Substitutions in a nanobody against a bacterial DUF4440 protein

The target was a bacterial DUF4440 domain-containing protein, possibly a single domain of it. Its binding site combined helices, strands and loops, with aromatic and aliphatic side chains lying among polar and charged ones. All structures and effects on binding here were predicted rather than measured, and may be mistaken.

Target sequence: MHDLGIQFFIGLESRVWDALTNGDADADLELLSADFVGVYPTGFASRADHANQLSDGPSIASYSITKAKLIEVSTDAAMLCYRADYQRPQSSVDESMFISSLWLRKDGRWQNTFSQDSPANP

Starting nanobody: EVQLVESGGGLVQPGGSLTLSCAASGFTFSLYFMAWYRQAPGKKRELVAGVTHSGRTHYMDSVKGRFTISRDNAKNSVYLQMNSLRAEDTAVYYCAARSPGTYQGKYWGQGTLVTVSS

Predicted starting complex, target first:
């Protein structure tokens, strides 16, 4: 059983969203593992691909995380599933996704190794 | 691989009209949000108009009512109809494609120059 609850993993996930909101590519890289795989409607993304989306500044203007569920895989592994509602910079269009993110602990550090977007109702 | 090719730029007088076109290849066009950006000399690149994969549009304030973005998924193309052009619309216009969702994979065209002068 983890000593860490769902709020801890929401906190980790929020740090990734904050990196996107601040345009902080270094923070994004630090949170993702070297072997990170993102699975998106348009295909796969690496850790470098994920950080490179910030090359022109923030990719997110605002976000909220709701409906979170935690799947405990092991003492060193957890999957956070949640709904995200967010807006892009300079856009009034609201977007939403259901997201699954796998967090692994190695050498005392938690990193995101997998994330998948699943479309919310169009 | 991924290509976005803009066309339709040129020299036009104030009050005139231009239609920009962007032909896309190398990705599943219907899944992407499409947008037009512009960059004038000495200014940062700014979003002009966008259209989501479902057809919702948005515009910067200074072009609302004058510009119209549209997409044709059958032709893998996005268009910008620019009416009532003003000198301050002079810029290089870029077609962009971005993925929906939390990962913003962006692709850029080479740009097409629009010059509005009398």
């Amino acid at each position: 059983m983890h000593d860490l609850g769902i709020q801890f993993f929401i906190g980790l996930e929020s740090r990734v969203w904050d990196a996107l909101t601040n345009g902080d590519a270094d923070a994004d890289l630090e949170l993702l593992s070297a072997d990170f795989v993102g699975v998106y409607p348009t295909g796969f993304a690496s850790r470098a691909d994920h950080a490179n989306q910030l090359s022109d500044g923030p990719s997110i203007a605002s976000y909220s995380i709701t409906k979170a569920k935690l799947i405990e895989v092991s003492t060193d592994a957890a999957m956070l599933c949640y709904r995200a509602d967010y807006q892009r910079p300079q856009s009034s269009v609201d977007e939403s996704m259901f997201i699954s993110s796998l967090w692994l602990r190695k050498d005392g550090r938690w990193q995101n190794t997998f994330s998948q977007d699943s479309p919310a109702n169009p | 691989e991924v290509q976005l090719v803009e066309s339709g730029g040129g020299l036009v007088q104030p009050g005139g009209s231009l239609t920009l076109s962007c032909a896309a290849s190398g990705f599943t066009f219907s899944l992407y949000f499409m947008a037009w950006y512009r960059q004038a000399p000495g200014k940062k690149r700014e979003l002009v108009a966008g259209v989501t994969h479902s057809g919702r549009t948005h515009y910067m304030d200074s072009v609302k009512g004058r510009f119209t973005i549209s997409r044709d998924n059958a032709k893998n193309s996005v268009y910008l109809q620019m009416n009532s052009l003003r000198a301050e619309d002079t810029a290089v216009y870029y077609c962009a494609a971005r993925s929906p969702g939390t990962y913003q994979g962006k692709y850029w065209g080479q740009g097409t120059l629009v010059t509005v002068s009398s």

Residues are numbered sequentially along each chain, not by an antibody scheme. The nanobody's CDR3 loop contacted target W17, Y40, Q53, R88 and D117, while CDR2 and the framework met the target loop around Q90 to V93. Each step was made from, and compared with, the best design so far, called the reference.

Step 1, R98E with Q104D in CDR3, was predicted to be harmful. Binder R98 had formed a salt bridge with target E95 while lying near the like charge of target R88, to which binder Q104 hydrogen-bonded. The variant could not be placed reliably, so its contacts offered no explanation.

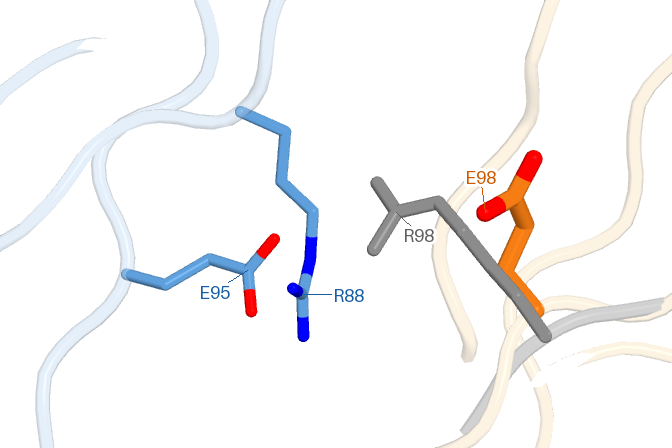
R98E, laid onto the earlier design's pose near target R88 and E95, with the old side chain gray, the new one orange and target residues blue. Dashes in these pictures mark polar contacts in a single prediction; the text goes by what most predictions agree on, which may be fewer bonds.

In step 2, S99G and G105K in CDR3 greatly improved the modelled interface and were carried forward. Binder S99 had rested against target T42, whereas G99 hydrogen-bonded through its backbone to target R88. Binder K105 grazed target T42, where glycine had made no lasting contact. Flexibility at 99 may have let the loop settle, but neither substitution was tested alone.

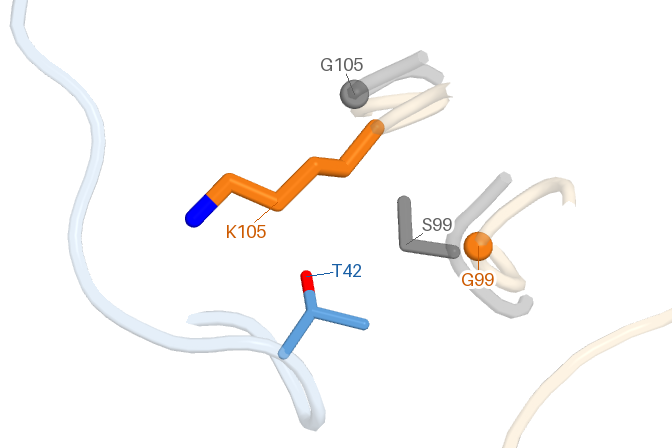
S99G and G105K beside target T42.

Step 3 paired H58D in CDR2 with T102R in CDR3 and ranked worse. Binder R102 formed salt bridges with target E13 and D117, but D58 lacked the histidine's hydrogen bond to the target Q90 backbone and its packing against target S91 and S92. New salt bridges need not repay the cost of removing charged groups from water.

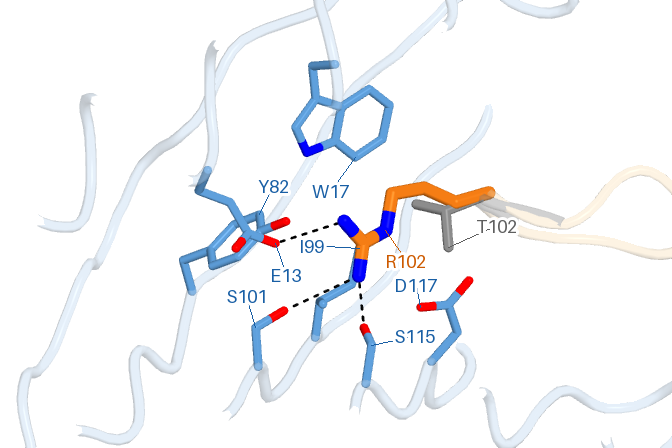
T102R among target E13, W17, I99 and D117.

With Y32F in CDR1 and Y103L in CDR3, step 4, the modelled interface deteriorated. Binder F32 still lay against target T42. The smaller L103 kept target Y40, H50 and Q53 but lost A45 and D49, and binder L47 left the target loop. Leucine probably covered this surface less fully than an aromatic ring.

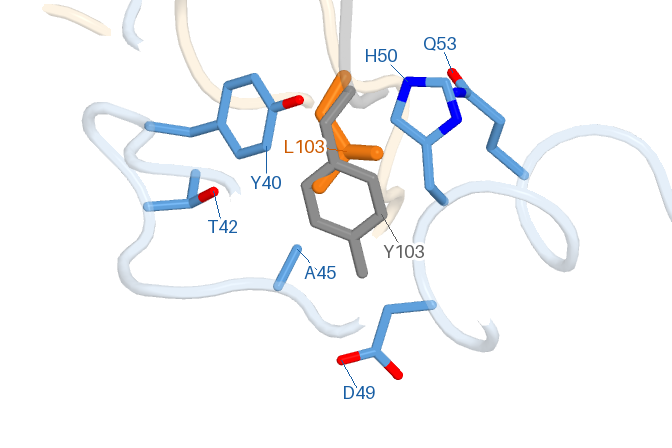
Y103L with target Y40, A45, D49, H50 and Q53.

Step 5, Y32H with K106R in CDR3, was predicted to diminish binding. Histidine only brushed target T42, which tyrosine had packed against, and binder R106 replaced the lysine's salt bridge to target D56 with glancing contacts. Either loss could have mattered.

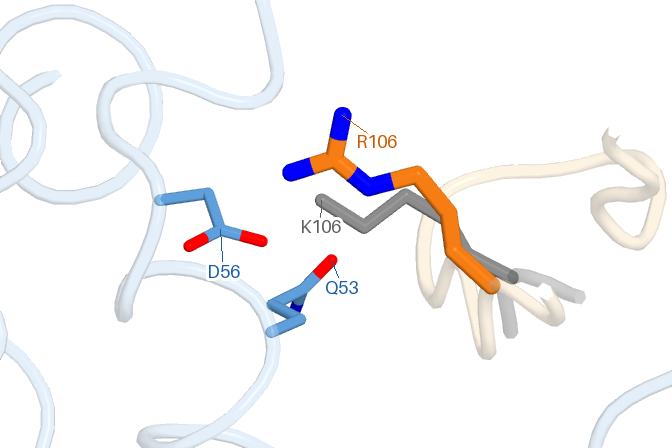
K106R near target Q53 and D56.

P100K and K106E, both in CDR3, ranked far worse in step 6. Binder P100 had nestled against target P41 and M97, and K106 had paired with target D56. No dependable pose emerged. Replacing a rigid, nonpolar proline and putting an acid near another acid were both plausible costs.

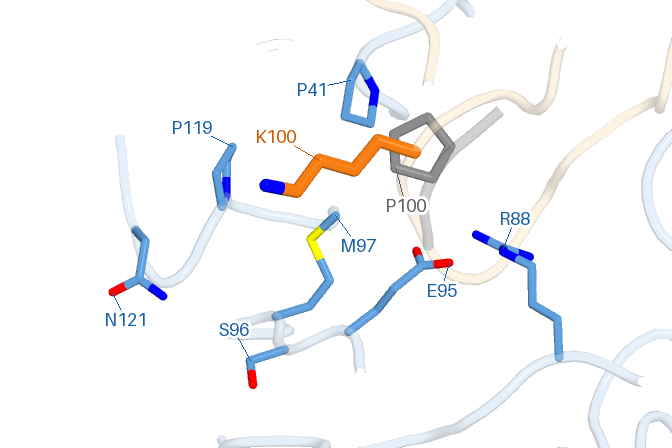
P100K with target P41, R88, E95 and M97.

Step 7, F33G in CDR1, was predicted to be very harmful. Binder F33 had only skimmed target S91, yet without it binder L47 and R56 lost hydrogen bonds to target Q90 and D94, respectively. The ring may have supported the neighbouring binding surface, a role that its direct contacts would understate.

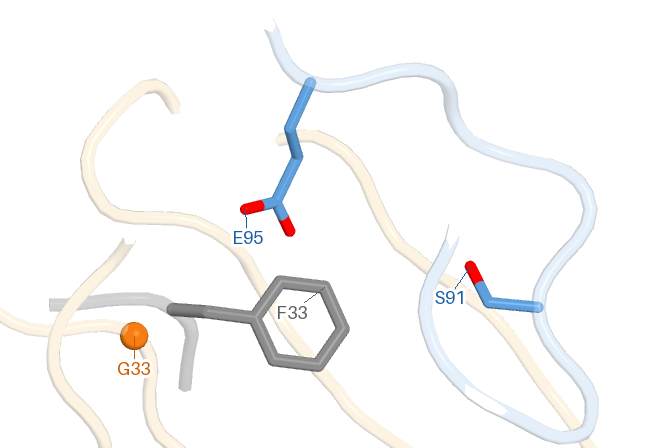
F33G near target S91 and E95.

T102I, in step 8, was predicted to boost binding and entered the reference. Isoleucine gave up the threonine's side-chain hydrogen bond to target D117 but kept the backbone bonds to target Q53 and D117. It retained contact with target W17 and added L20, Y40 and I99, suggesting that filling this largely hydrophobic pocket outweighed the lost bond.

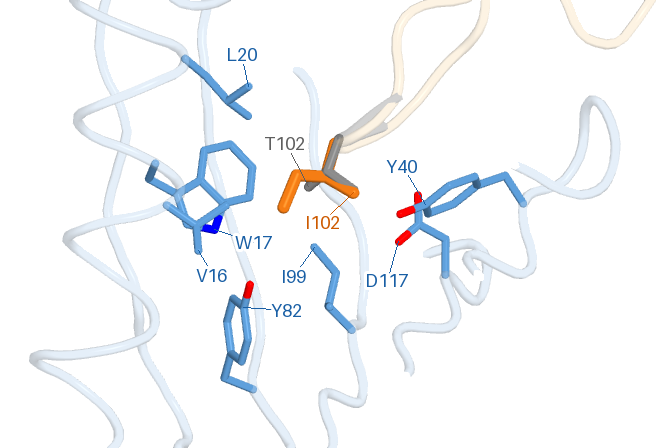
T102I among target W17, L20, Y40, I99 and D117.

In step 9, I102L with Q104T, the modelled interface deteriorated sharply. Leucine, as large as isoleucine but branched differently, no longer reached target Y40 or I99. The shorter T104 lost the glutamine's contacts with target S59 and R88, and binder G99 also lost its bond to R88. Both substitutions could have contributed.

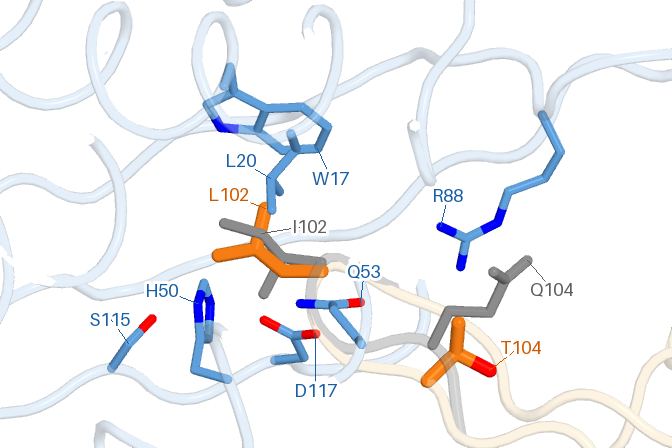
I102L and Q104T with target W17, L20, Q53 and R88.

Step 10 made K106R alone, and it ranked worse. Both lysine and arginine formed a salt bridge with target D56, so the contacts did not explain the difference.

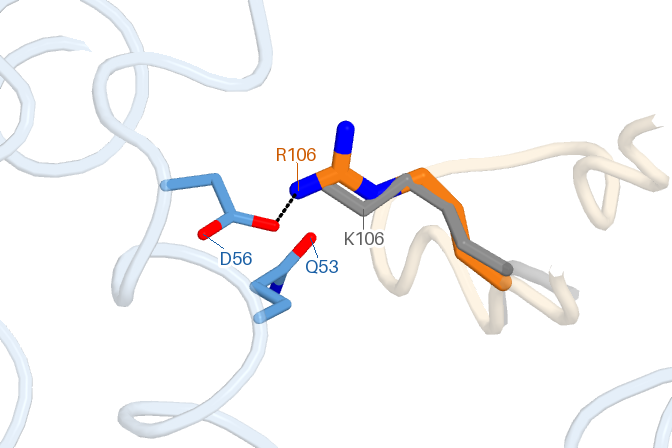
K106R beside target Q53 and D56.

T57M in CDR2 with Y103H, step 11, was predicted to diminish binding greatly. Binder T57 had made only marginal contact with target V93, while Y103 had covered the broad patch around target Y40 and H50. The smaller, more polar histidine was thus the likelier cause, though the variant had no trustworthy pose to support this.

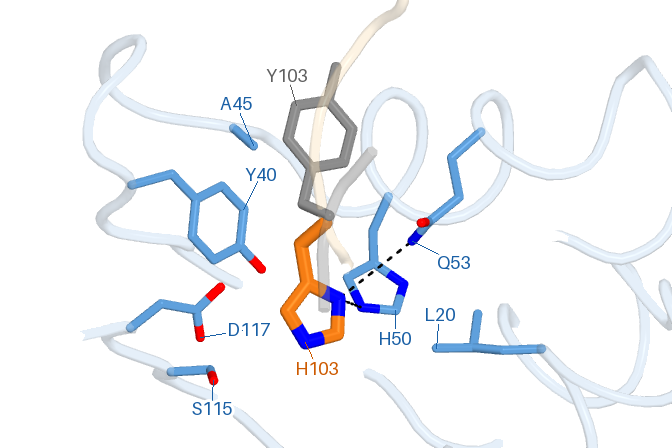
Y103H with target Y40, A45, H50 and Q53.

Step 12 combined R98L and I102Q, ranked better and became the reference. Binder L98 lay against target R88 as arginine had, but without a positive charge. Binder Q102 kept contact with target W17 and I99, gave up L20 and Y40, and added side-chain hydrogen bonds to target S115 and D117. Glutamine may have suited both the nonpolar and polar parts of the pocket, although the credit belonged to the pair. The gain came despite the loss of binder K106's salt bridge.

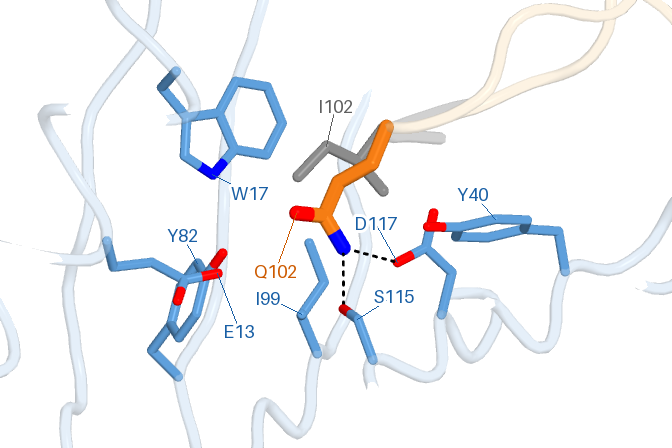
I102Q among target W17, I99, S115 and D117.

Q104G was predicted to be harmful in step 13. The backbone bond to target Q53 survived, but the glutamine's hydrogen bonds to target R88 and the S59 backbone disappeared with its side chain, which probably explained the decline.

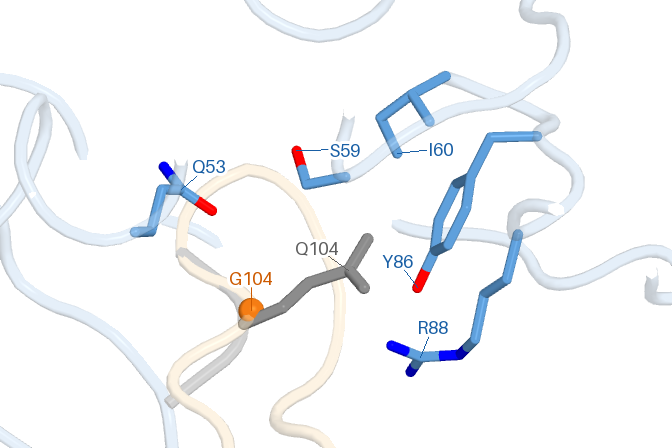
Q104G near target Q53, S59 and R88.

Step 14, Y103F, was predicted to be harmless, ranking about level with the reference, which kept tyrosine. Phenylalanine covered the same target residues, Y40, A45, D49, H50 and Q53. The ring therefore seemed to do the work, with little help from the hydroxyl.

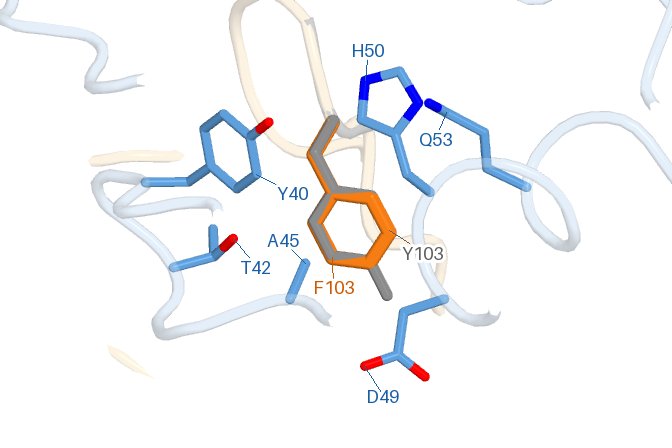
Y103F with target Y40, A45, D49, H50 and Q53.

In step 15, R56Y in CDR2 and Q104D ranked far worse. Binder Y56 lost the arginine's hydrogen bond to the target D94 backbone and most of its contact with target V93. Binder D104 gained a salt bridge with target R88 but no longer reached target S59. The charge pairing apparently could not offset these losses.

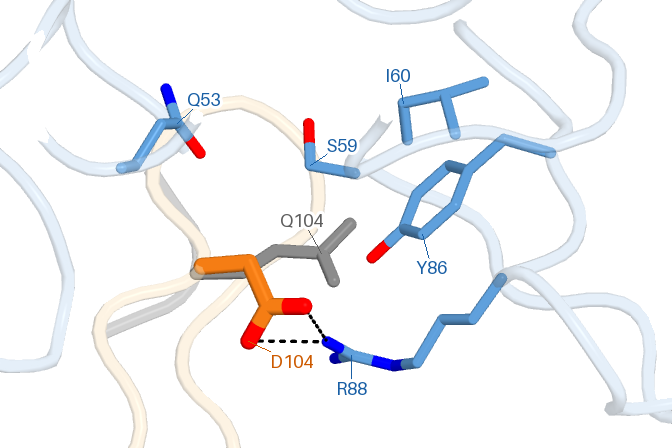
Q104D near target Q53, S59 and R88.

Step 16 applied F33G to the current reference, and the modelled interface deteriorated severely. Here binder F33 had leaned on target R88. Glycine lost that contact, and binder H58 lost its bonds to the backbone of target Q90 and S92, again suggesting a supporting role for the ring.

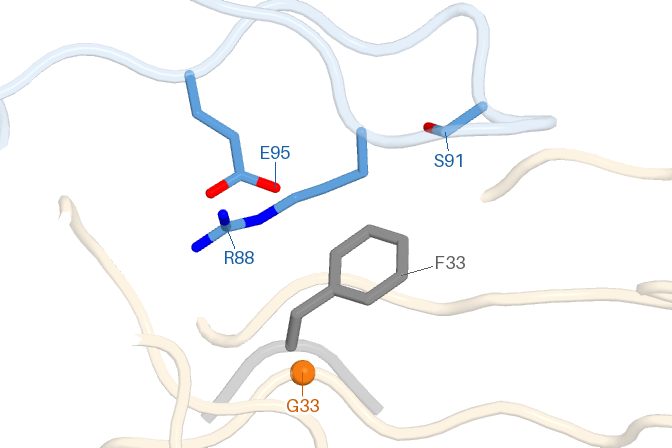
F33G with target R88, S91 and E95.

H58D with Q102R, step 17, was predicted to diminish binding. Binder R102 reached target E13 with a salt bridge and found other polar partners, but abandoned the glutamine's bonds to target S115 and D117. Binder D58 again missed target Q90. As in step 3, the two effects could not be separated.

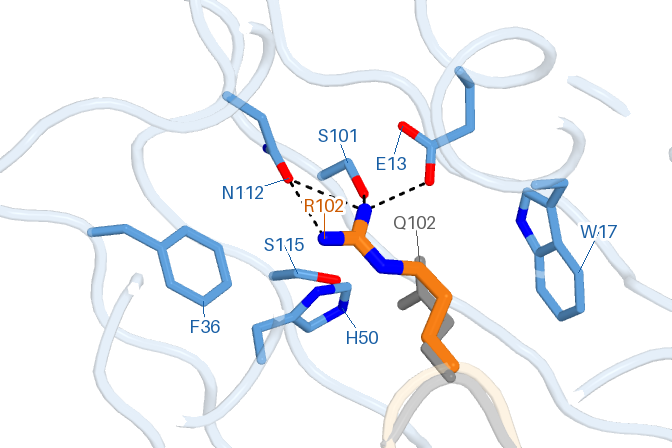
Q102R among target E13, W17, H50, S101 and N112.

Step 18, H58D with Q104R, was predicted to be very harmful. Binder D58 behaved as before. Binder R104 kept the contacts with target Q53 and S59 but replaced a hydrogen bond to target R88 with a nearby like charge, so repulsion probably added to the cost.

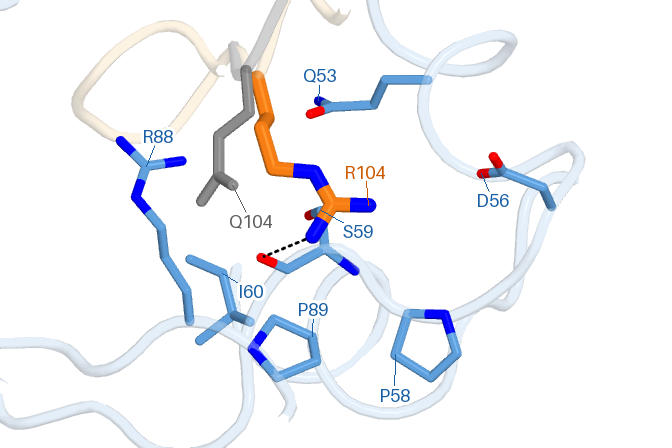
Q104R near target Q53, S59 and R88.

T52V in CDR2 was predicted to be harmless in step 19, and the reference stayed unchanged. Valine resembles threonine in shape and sat against target E95 just as it had, suggesting that the hydroxyl was dispensable.

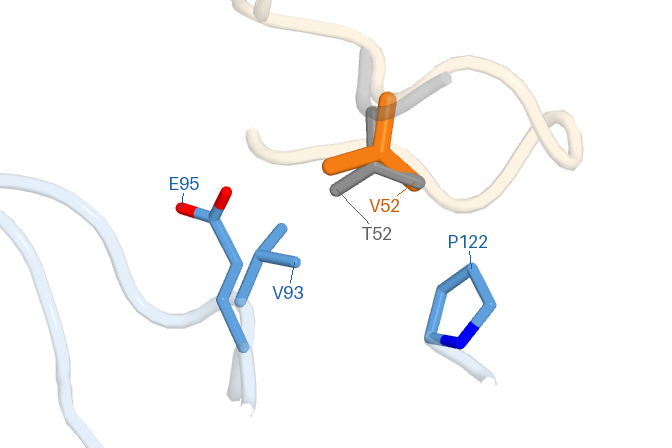
T52V beside target V93, E95 and P122.

The best design overall came from step 12. It carried R98L, S99G, T102Q and G105K relative to the start, ranked far better than it, and had a confidently predicted interface.

Final nanobody: EVQLVESGGGLVQPGGSLTLSCAASGFTFSLYFMAWYRQAPGKKRELVAGVTHSGRTHYMDSVKGRFTISRDNAKNSVYLQMNSLRAEDTAVYYCAALGPGQYQKKYWGQGTLVTVSS

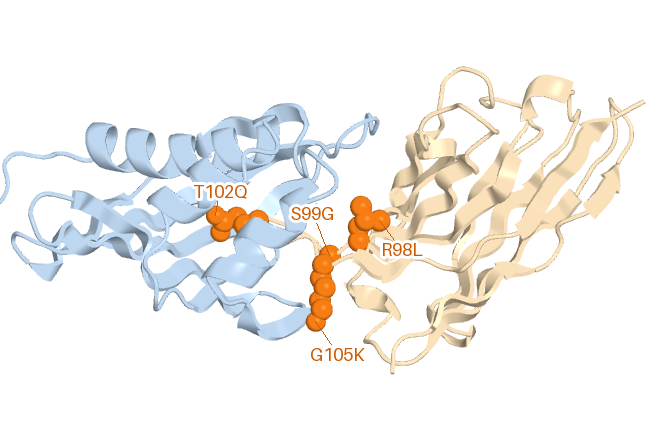
The whole final complex, with the target pale blue, the binder pale orange and side chains that differ from the start as orange spheres.

The predictions favored an interface centred on CDR3. At binder position 102, they preferred a side chain that filled the pocket by target W17 and I99: isoleucine surpassed threonine, and glutamine, which also bonded to target S115 and D117, did better still when paired with an uncharged leucine at 98. Position 103 suited tyrosine or phenylalanine, and 104 a glutamine spanning target S59 and R88. Binder G99 and K105 were favored together, with proline retained at 100 and lysine preferred to arginine at 106. Outside CDR3, the binder's F33 ring mattered greatly, L47, R56 and H58 held the target loop, and position 52 accepted threonine or valine.

The clearest things to avoid were glycine at binder 33 or 104. On the weaker evidence of paired substitutions, the predictions also disfavored either charge at 104, leucine or histidine at 103, and aspartate at 58 with arginine at 102, even where new salt bridges formed.